# Mutating a minibinder against an AlpA family phage regulatory protein

The surface covered by the binder lies on an AlpA family phage regulatory protein from Ottowia beijingensis, and the target sequence may represent just one domain. Much of this surface is helical, with neighbouring strands and loops supplying the rest. It mixes hydrophobic and small polar side chains with positively charged lysines and arginines.

Target sequence: MALEPQDGGYKTSQSALARHLRLKEVTALVRMSPSTVWRKVKDRSFVQPIKLSARITVWSSAEIERWLEAKEGGR

Starting binder, a helical design of 90 residues: SRAAAQFAYDMAVSQSQFLEDELPSKDAERARKAVEREFARAEGEAERLIRKAIKTIRRLARIAKKKSPRLHRLVMDIYNDLRDLLREVQ

Here is the predicted structure of the unmutated complex.
Amino acid sequence: MALEPQDGGYKTSQSALARHLRLKEVTALVRMSPSTVWRKVKDRSFVQPIKLSARITVWSSAEIERWLEAKEGGR
Amino acid sequence: SRAAAQFAYDMAVSQSQFLEDELPSKDAERARKAVEREFARAEGEAERLIRKAIKTIRRLARIAKKKSPRLHRLVMDIYNDLRDLLREVQ
């Protein structure tokens, strides 16, 4: 979204940005072990990660939240 | 295959970073860097890369055993995951 000079506000980009989580943050949020997270990624039953660089793999916090909501609703 | 090798690398590096946070030490840092370096050198050789990661993780298991049963279990889970991936690429 390009928000040049609208009502003088500049707040859309920061409030709309999804944060990216590393494995430690993901495991804490979803209460799964690192092994379980990667097993479910392999099985495609969990959020697929994003590779930011050769050494950095992250998950979208928005996608994790959606996964949690779907899991709770579909219990 | 190349896709299997990439998945194994991403998993090994990500989990090595996780272990470094849980067991901050020069040994854990050295292990993470060794995993990262091995993939840069052994491009396209999934079996070799997984074997090197297994060797590195096994060293961390010995260190974690001295620290706590929880850390030891975490490291052994990662070790077993890597053993399973090795079977898939052999």
């Amino acid at each position: 979204m390009a928000l040049e000079p609208q009502d003088g506000g500049y707040k859309t980009s920061q409030s709309a940005l999804a944060r990216h989580l590393r494995l430690k943050e993901v495991t804490a949020l979803v209460r799964m072990s690192p092994s379980t997270v990667w097993r479910k990624v392999k099985d495609r039953s969990f959020v697929q990660p994003i590779k930011l660089s050769a050494r950095i793999t992250v998950w979208s916090s928005a996608e994790i939240e959606r996964w949690l909501e779907a899991k709770e609703g579909g219990r | 295959s190349r896709a299997a090798a990439q998945f194994a690398y991403d998993m090994a590096v990500s989990q090595s970073q996780f272990l470094e946070d849980e067991l901050p030490s020069k040994d854990a840092e050295r292990a993470r860097k060794a995993v990262e370096r091995e993939f840069a050198r052994a491009e396209g050789e999934a079996e070799r890369l997984i074997r090197k990661a297994i060797k590195t993780i096994r060293r961390l298991a010995r260190i974690a055993k001295k620290k706590s049963p929880r850390l030891h279990r975490l490291v052994m889970d990662i070790y077993n995951d890597l053993r399973d991936l090795l079977r898939e690429v052999q």

All structures and outcomes described here were computed, and none has been confirmed by experiment. Each variant carried one mutation and was compared with the parent sequence, meaning the best design up to that point. The starting binder served as the first parent, and the prediction could not place it reliably on the target.

## 1. D to Y at position 81

The binder's D81 lay in helix 4 and, without a reliable placement, had no contacts to assign. Changing it to tyrosine was predicted to be deleterious. The variant's placement was just as uncertain, so no particular interaction could explain the setback.

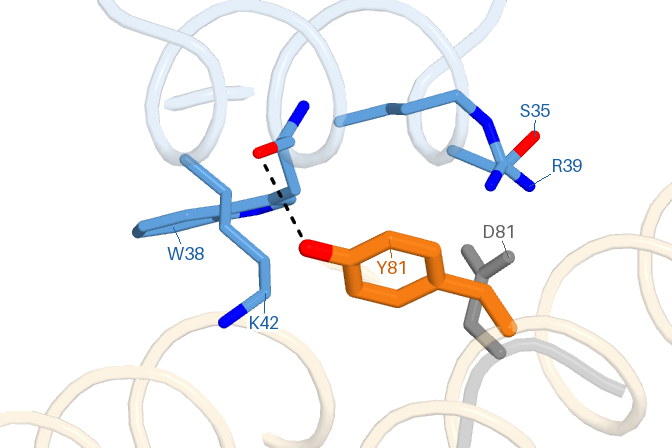
D to Y at position 81 near target S35, W38, R39 and K42, with the old side chain in gray, the new one in orange and target residues in blue. Here and below, any dashes link polar atoms that lie close in one sampled model; the text goes by what most predictions agree on, which may be fewer bonds.

## 2. D to W at position 10

In binder helix 1, D10, which likewise had no known partner, became tryptophan. This variant came out behind in the prediction and found no dependable binding position. Losing a negative charge may have been costly against a basic surface, although no contacts were available to support that idea.

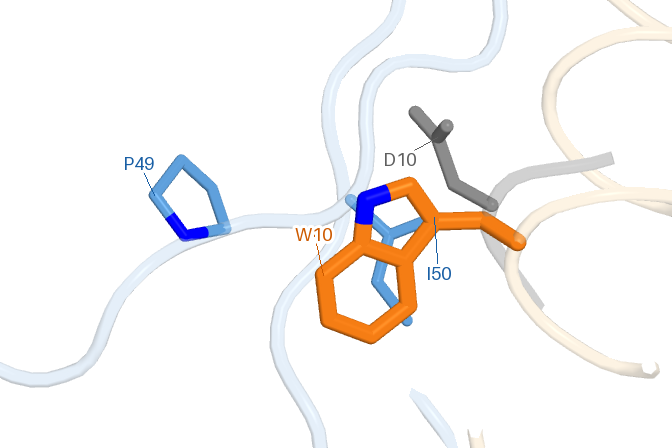
D to W at position 10 with target P49 and I50, the old binder superimposed on the new pose.

## 3. P to G at position 24

The binder's P24, a loop residue with no established contacts, was replaced by glycine. Predicted affinity decreased, and the arrangement of the complex remained unresolved. Proline restricts the backbone while glycine frees it, so a looser loop was one possible cause.

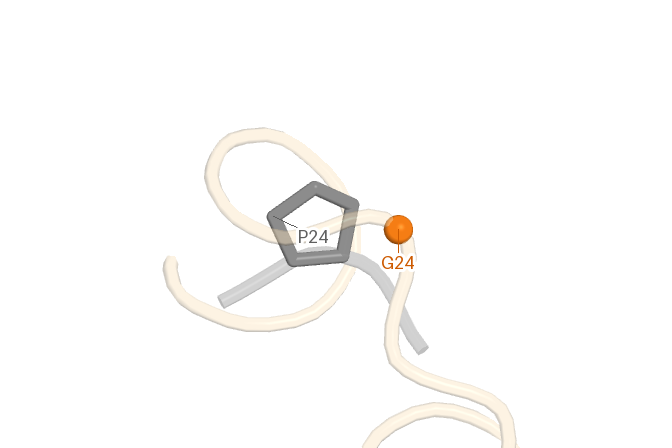
P to G at position 24, the old binder superimposed on the new pose, with no target residue close enough to draw.

## 4. F to W at position 18

F18 of binder helix 1, also without assignable contacts, was enlarged to tryptophan. The mutation was predicted to be neutral, and the parent sequence was kept. The model did now place W18 against target L23, K24 and P34, with a hydrogen bond to T27. The larger ring evidently could fit there, but these contacts brought no overall advantage.

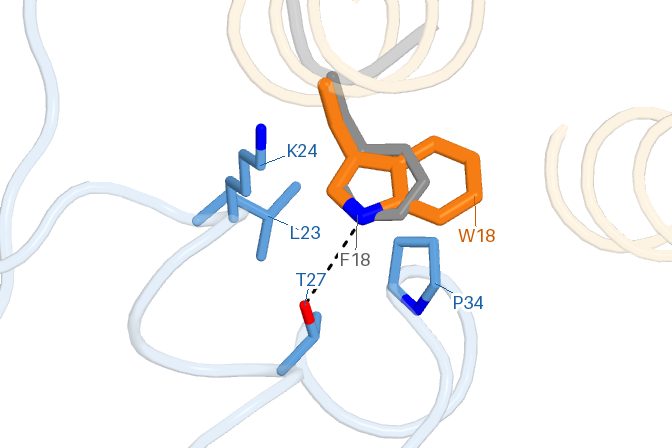
F to W at position 18, shown with target L23, K24, T27 and P34.

## 5. L to N at position 85

Binder L85, in helix 4, had no identifiable partner on the target. Replacing it with asparagine was predicted to be beneficial, and the variant became the parent sequence. The complex now had a credible arrangement, in which N85 formed a hydrogen bond with target K42. An amide oxygen can accept a bond from lysine's amino group, which leucine cannot do, and this may have helped locate helix 4.

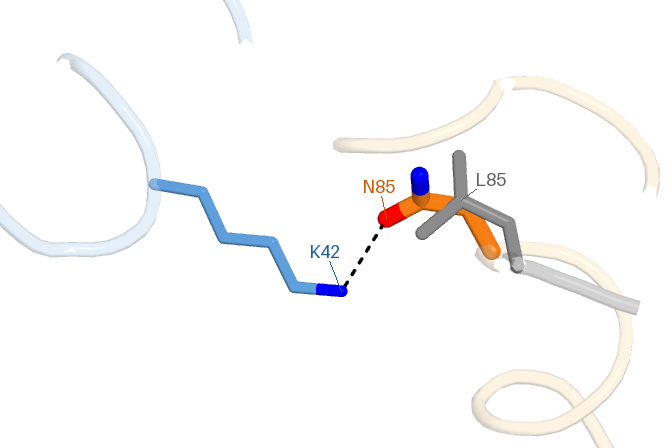
L to N at position 85, shown with target K42.

## 6. R to K at position 58

R58, in binder helix 3, made no consistent contact with the target. Exchanging it for lysine left predicted affinity essentially unchanged, and the mutation was not kept. K58 also stayed clear of the target, as might be expected for a swap that preserved charge outside the interface.

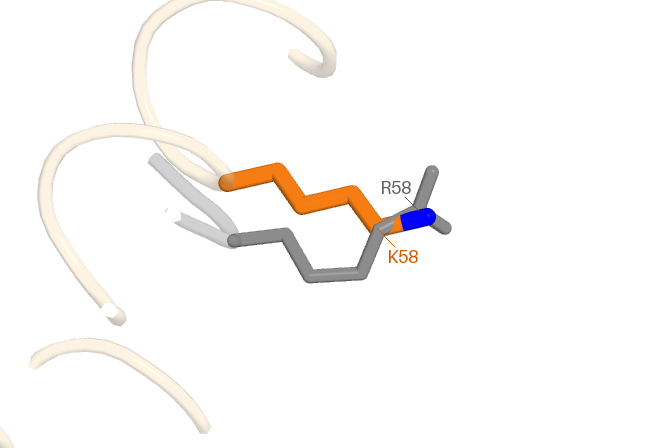
R to K at position 58, with no target residue close enough to draw.

## 7. Q to D at position 17

Q17 in binder helix 1 formed a hydrogen bond to the backbone of target R55, a loop residue. The aspartate variant came out behind in the prediction and could no longer be placed reliably. An acid might seem a natural partner for arginine, but the existing bond was to the main chain. Aspartate is shorter than glutamine and lacks its hydrogen bond donor, so it probably could not reproduce that interaction.

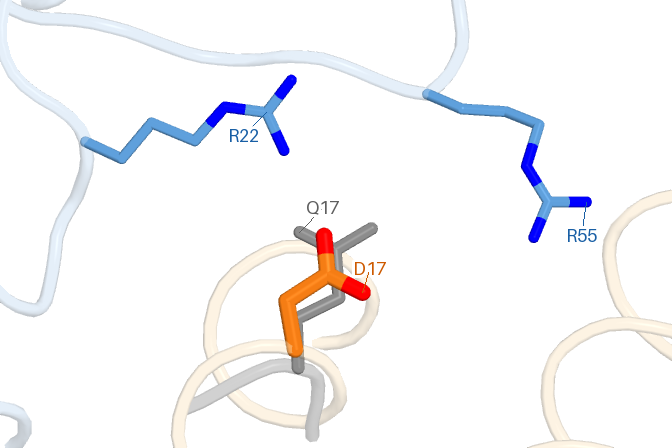
Q to D at position 17, shown with target R22 and R55.

## 8. F to L at position 7

The binder's F7, early in helix 1, rested against target W38 and K42. With leucine in its place, predicted affinity decreased, and the binding position became uncertain. Leucine is also hydrophobic, so the result suggested that the size or flat face of the ring mattered for covering tryptophan and the hydrocarbon stem of lysine.

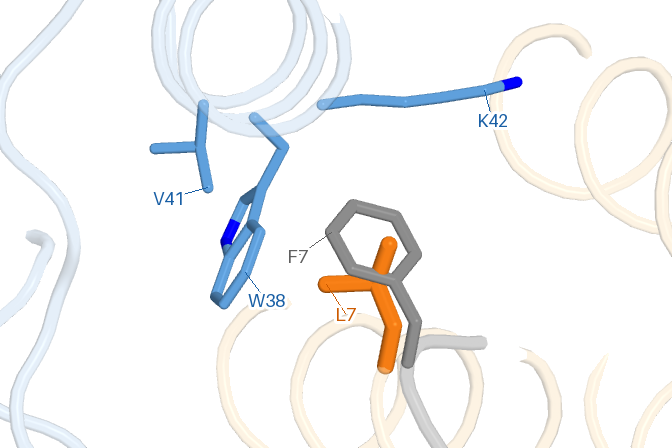
F to L at position 7, shown with target W38, V41 and K42.

## 9. Q to M at position 15

Q15 of binder helix 1 also lay against target W38. Mutation to methionine was predicted to be strongly deleterious, leaving the complex without a trustworthy structure. Methionine has a similar length but no amide, which suggested that glutamine's polar tip or exact shape contributed something that hydrophobic bulk could not replace.

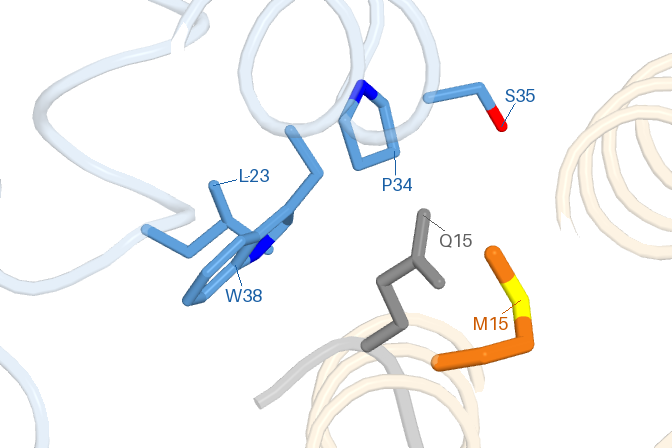
Q to M at position 15 with target L23, P34, S35 and W38, the variant superimposed on the earlier design's pose.

## 10. A to Q at position 40

A40, in binder helix 2, only grazed target R55. Lengthening it to glutamine made little difference in the prediction, so the parent sequence stood. Q40 found no lasting partner, suggesting that this position lay at the margin of the interface, where a longer side chain could point elsewhere.

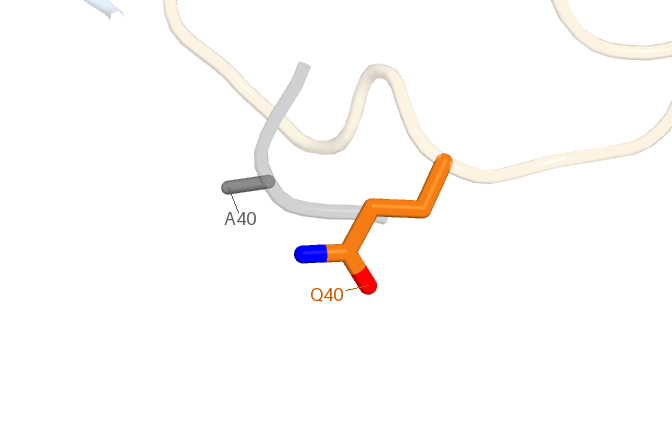
A to Q at position 40, the old binder superimposed on the new pose, with no target residue close enough to draw.

## 11. Q to R at position 15

Binder Q15, the neighbour of target W38, was next changed to arginine. Predicted affinity fell sharply, and the model lost its well-defined binding position. Arginine offers hydrogen bond donors but adds length and a positive charge near a basic surface. Taken with the methionine variant, this pointed to a preference for glutamine's particular combination of size and uncharged polarity.

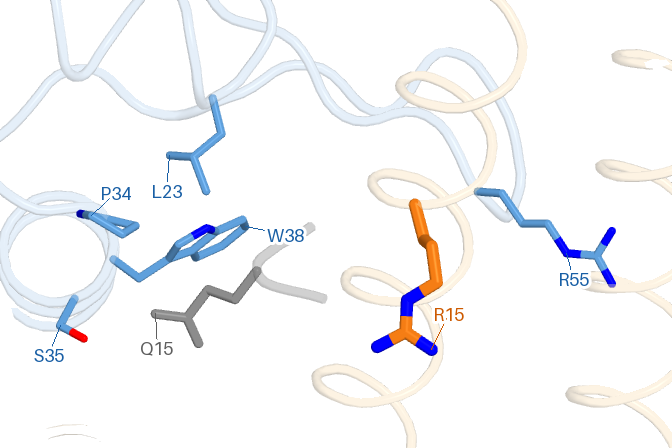
Q to R at position 15 with target L23, P34, S35, W38 and R55, the variant superimposed on the earlier design's pose.

## 12. E to D at position 45

E45 sat in a binder loop and had no regular contact with the target. Shortened to aspartate, it gave a variant that came out ahead in the prediction and became the parent sequence, retaining N85. D45 did not engage the target either, but binder D10 now leaned against target W38. Aspartate often stabilizes turns and helix starts, so the benefit may have been indirect, though the contacts did not establish a mechanism.

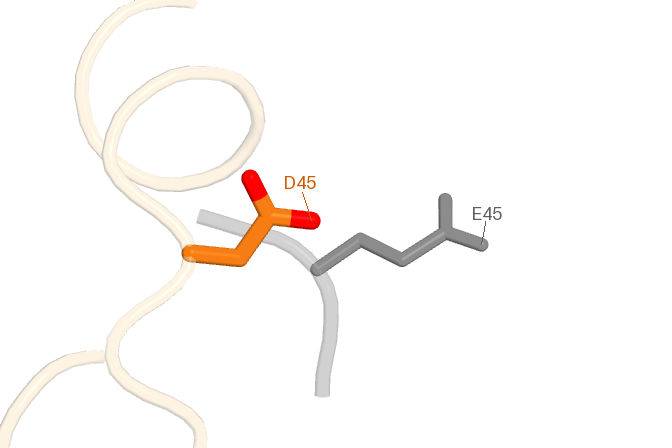
E to D at position 45, the old binder superimposed on the new pose, with no target residue close enough to draw.

## 13. V to W at position 13

V13 in binder helix 1 touched target R55. Introducing tryptophan put the variant far behind in the prediction, with no dependable placement on the target. Tryptophan can stack with arginine, but it needs much more room than valine. It may have crowded the target loop to which binder Q17 was bonded.

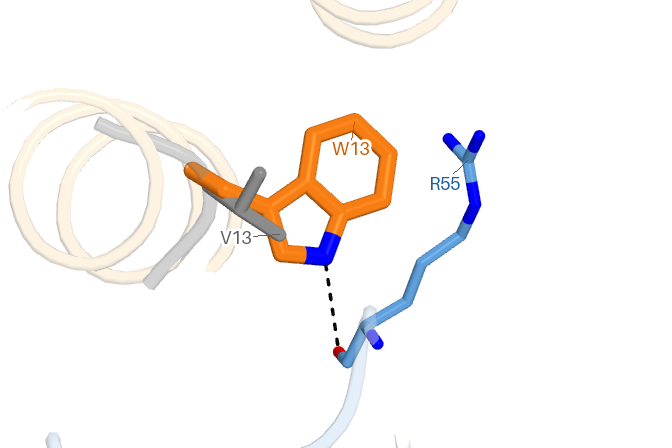
V to W at position 13, shown with target R55.

## 14. S to L at position 16

S16, also in binder helix 1, had no persistent target contact. With leucine there, predicted affinity increased greatly, and this variant, still carrying N85 and D45, became the parent sequence.

L16 itself remained off the target, but the interface shifted. Binder Q15 gained contact with target P34, and binder D77 with target S35. Meanwhile binder V13 left target R55, binder F18 left target L23, and binder E22 lost its salt bridge to target K24. Leucine favors helices more than serine does and might also fill space within the binder, so it may have steadied the helix that presented so many interface residues.

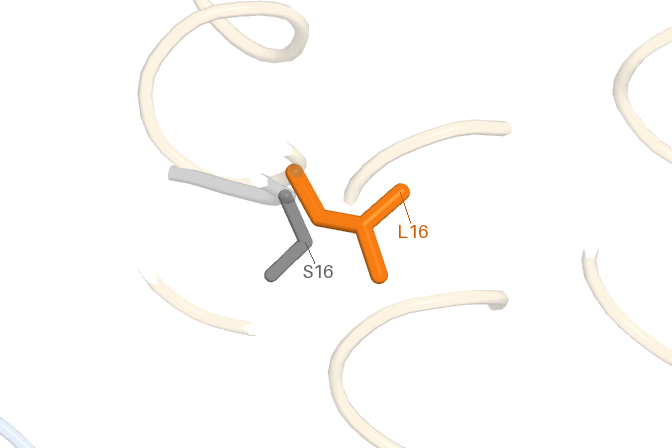
S to L at position 16, with no target residue close enough to draw.

## 15. F to M at position 18

In this parent, binder F18 lay across target K24, T27 and P34. Methionine was predicted to be neutral and was not adopted. M18 reached target L23, K24 and P34. Elsewhere, binder D81 replaced D77 against target S35, and binder S14 lost its packing with target W38. Together with the earlier tryptophan variant, this suggested that position 18 tolerated large hydrophobic side chains of different shapes.

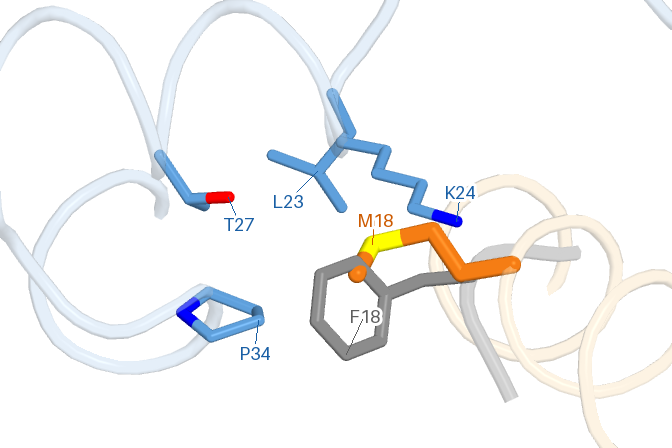
F to M at position 18, shown with target L23, K24, T27 and P34.

## 16. S to P at position 14

S14 of binder helix 1 nestled against target L23 and W38 and formed a hydrogen bond with W38. The prediction judged proline highly deleterious and no longer gave a convincing complex. Proline removes the hydroxyl and also lacks the backbone NH that maintains a helix. Either the lost bond or a distorted helix could have been responsible, and this variant could not separate the two.

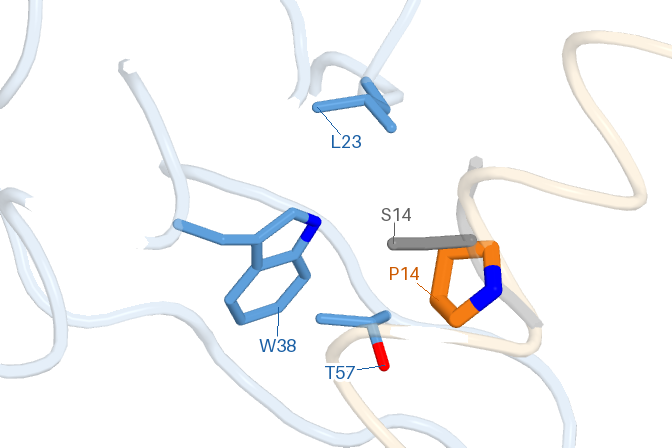
S to P at position 14, shown with target L23, W38 and T57.

## 17. D to T at position 77

D77, in binder helix 4, sat against target S35. The threonine variant came out behind in the prediction. T77 made only glancing contact with S35, and a new hydrogen bond from binder Y9 to the backbone of target A54 did not make up the difference. Threonine's branched, uncharged side chain may have suited this spot less well than a carboxylate.

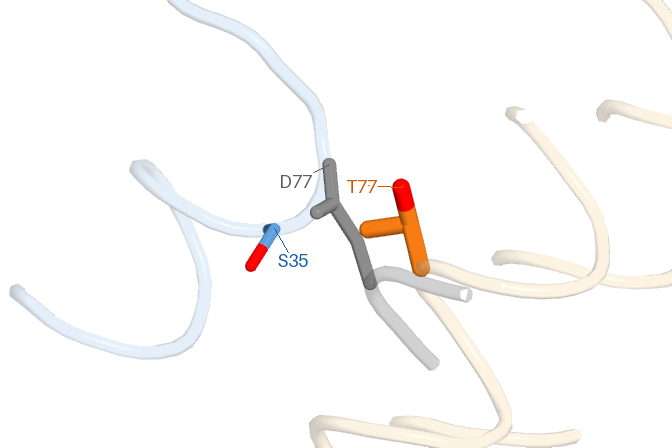
D to T at position 77, shown with target S35.

## 18. L to M at position 74

L74 of binder helix 4 touched target P34. Replacing it with methionine was predicted to be neutral, so the parent sequence was retained. M74 had no consistent target contact. Binder E22 regained its salt bridge with target K24, and binder D81 took over from D77 at target S35. Either these shifts compensated, or the contact between L74 and P34 had contributed little.

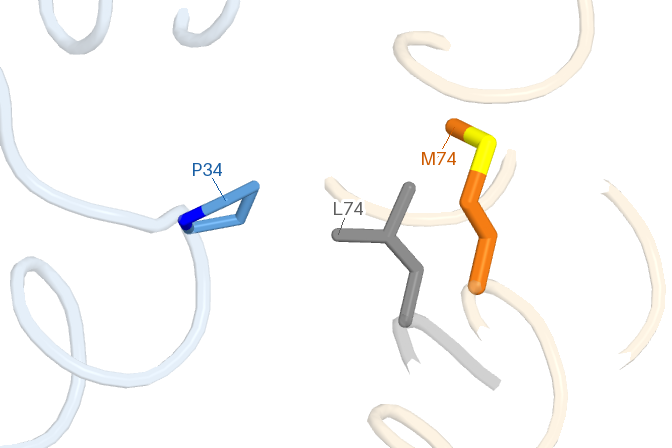
L to M at position 74, shown with target P34.

## The final design and the target's preferences

The best design was variant 14, which combined S to L at position 16, E to D at position 45 and L to N at position 85. It came out far ahead of the starting binder in the prediction and had a confidently modelled interface.

Final sequence: SRAAAQFAYDMAVSQLQFLEDELPSKDAERARKAVEREFARAEGDAERLIRKAIKTIRRLARIAKKKSPRLHRLVMDIYNDLRDNLREVQ

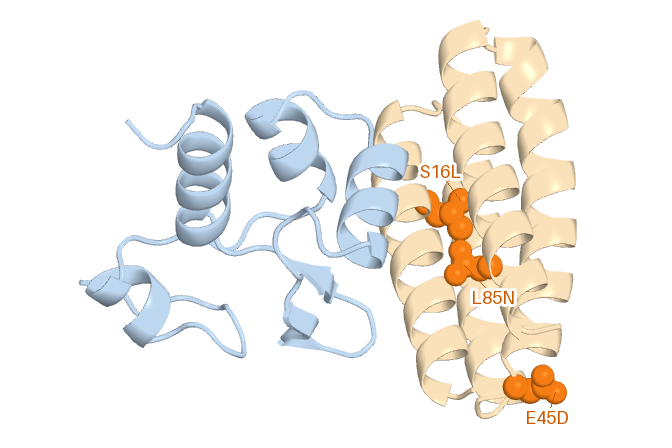
The whole final complex, with the target in pale blue, the binder in pale orange and side chains that differ from the start as orange spheres.

The predictions favored an interface built around target W38, which binder helix 1 surrounded with F7, D10, M11, S14 and Q15. The preferred side chains were an aromatic ring at position 7, a small hydrogen-bonding serine at 14 and glutamine at 15, which also met target L23 and P34. Glutamine at 17 suited the backbone of target R55, while position 18 accepted phenylalanine, tryptophan or methionine over target K24 and P34.

Around this core, the modelled interface matched the target's positive charges with acids. Binder D10 paired with target K51, D21 with K24, E36 with R55 and E88 with K42, although none of these salt bridges was tested in isolation. On binder helix 4, the predictions favored asparagine at 85 for bonding to target K42, and aspartates at 77 and 81 beside target S35. Off the interface, they favored leucine at 16 and aspartate at 45, perhaps because these supported the binder's own shape.

The predictions argued against bulky aromatics at binder positions 10, 13 and 81, leucine at 7, aspartate at 17, threonine at 77 and glycine at 24. The largest predicted losses came from tryptophan at 13, proline at 14 and methionine or arginine at 15, making this stretch of helix 1 the part most worth preserving.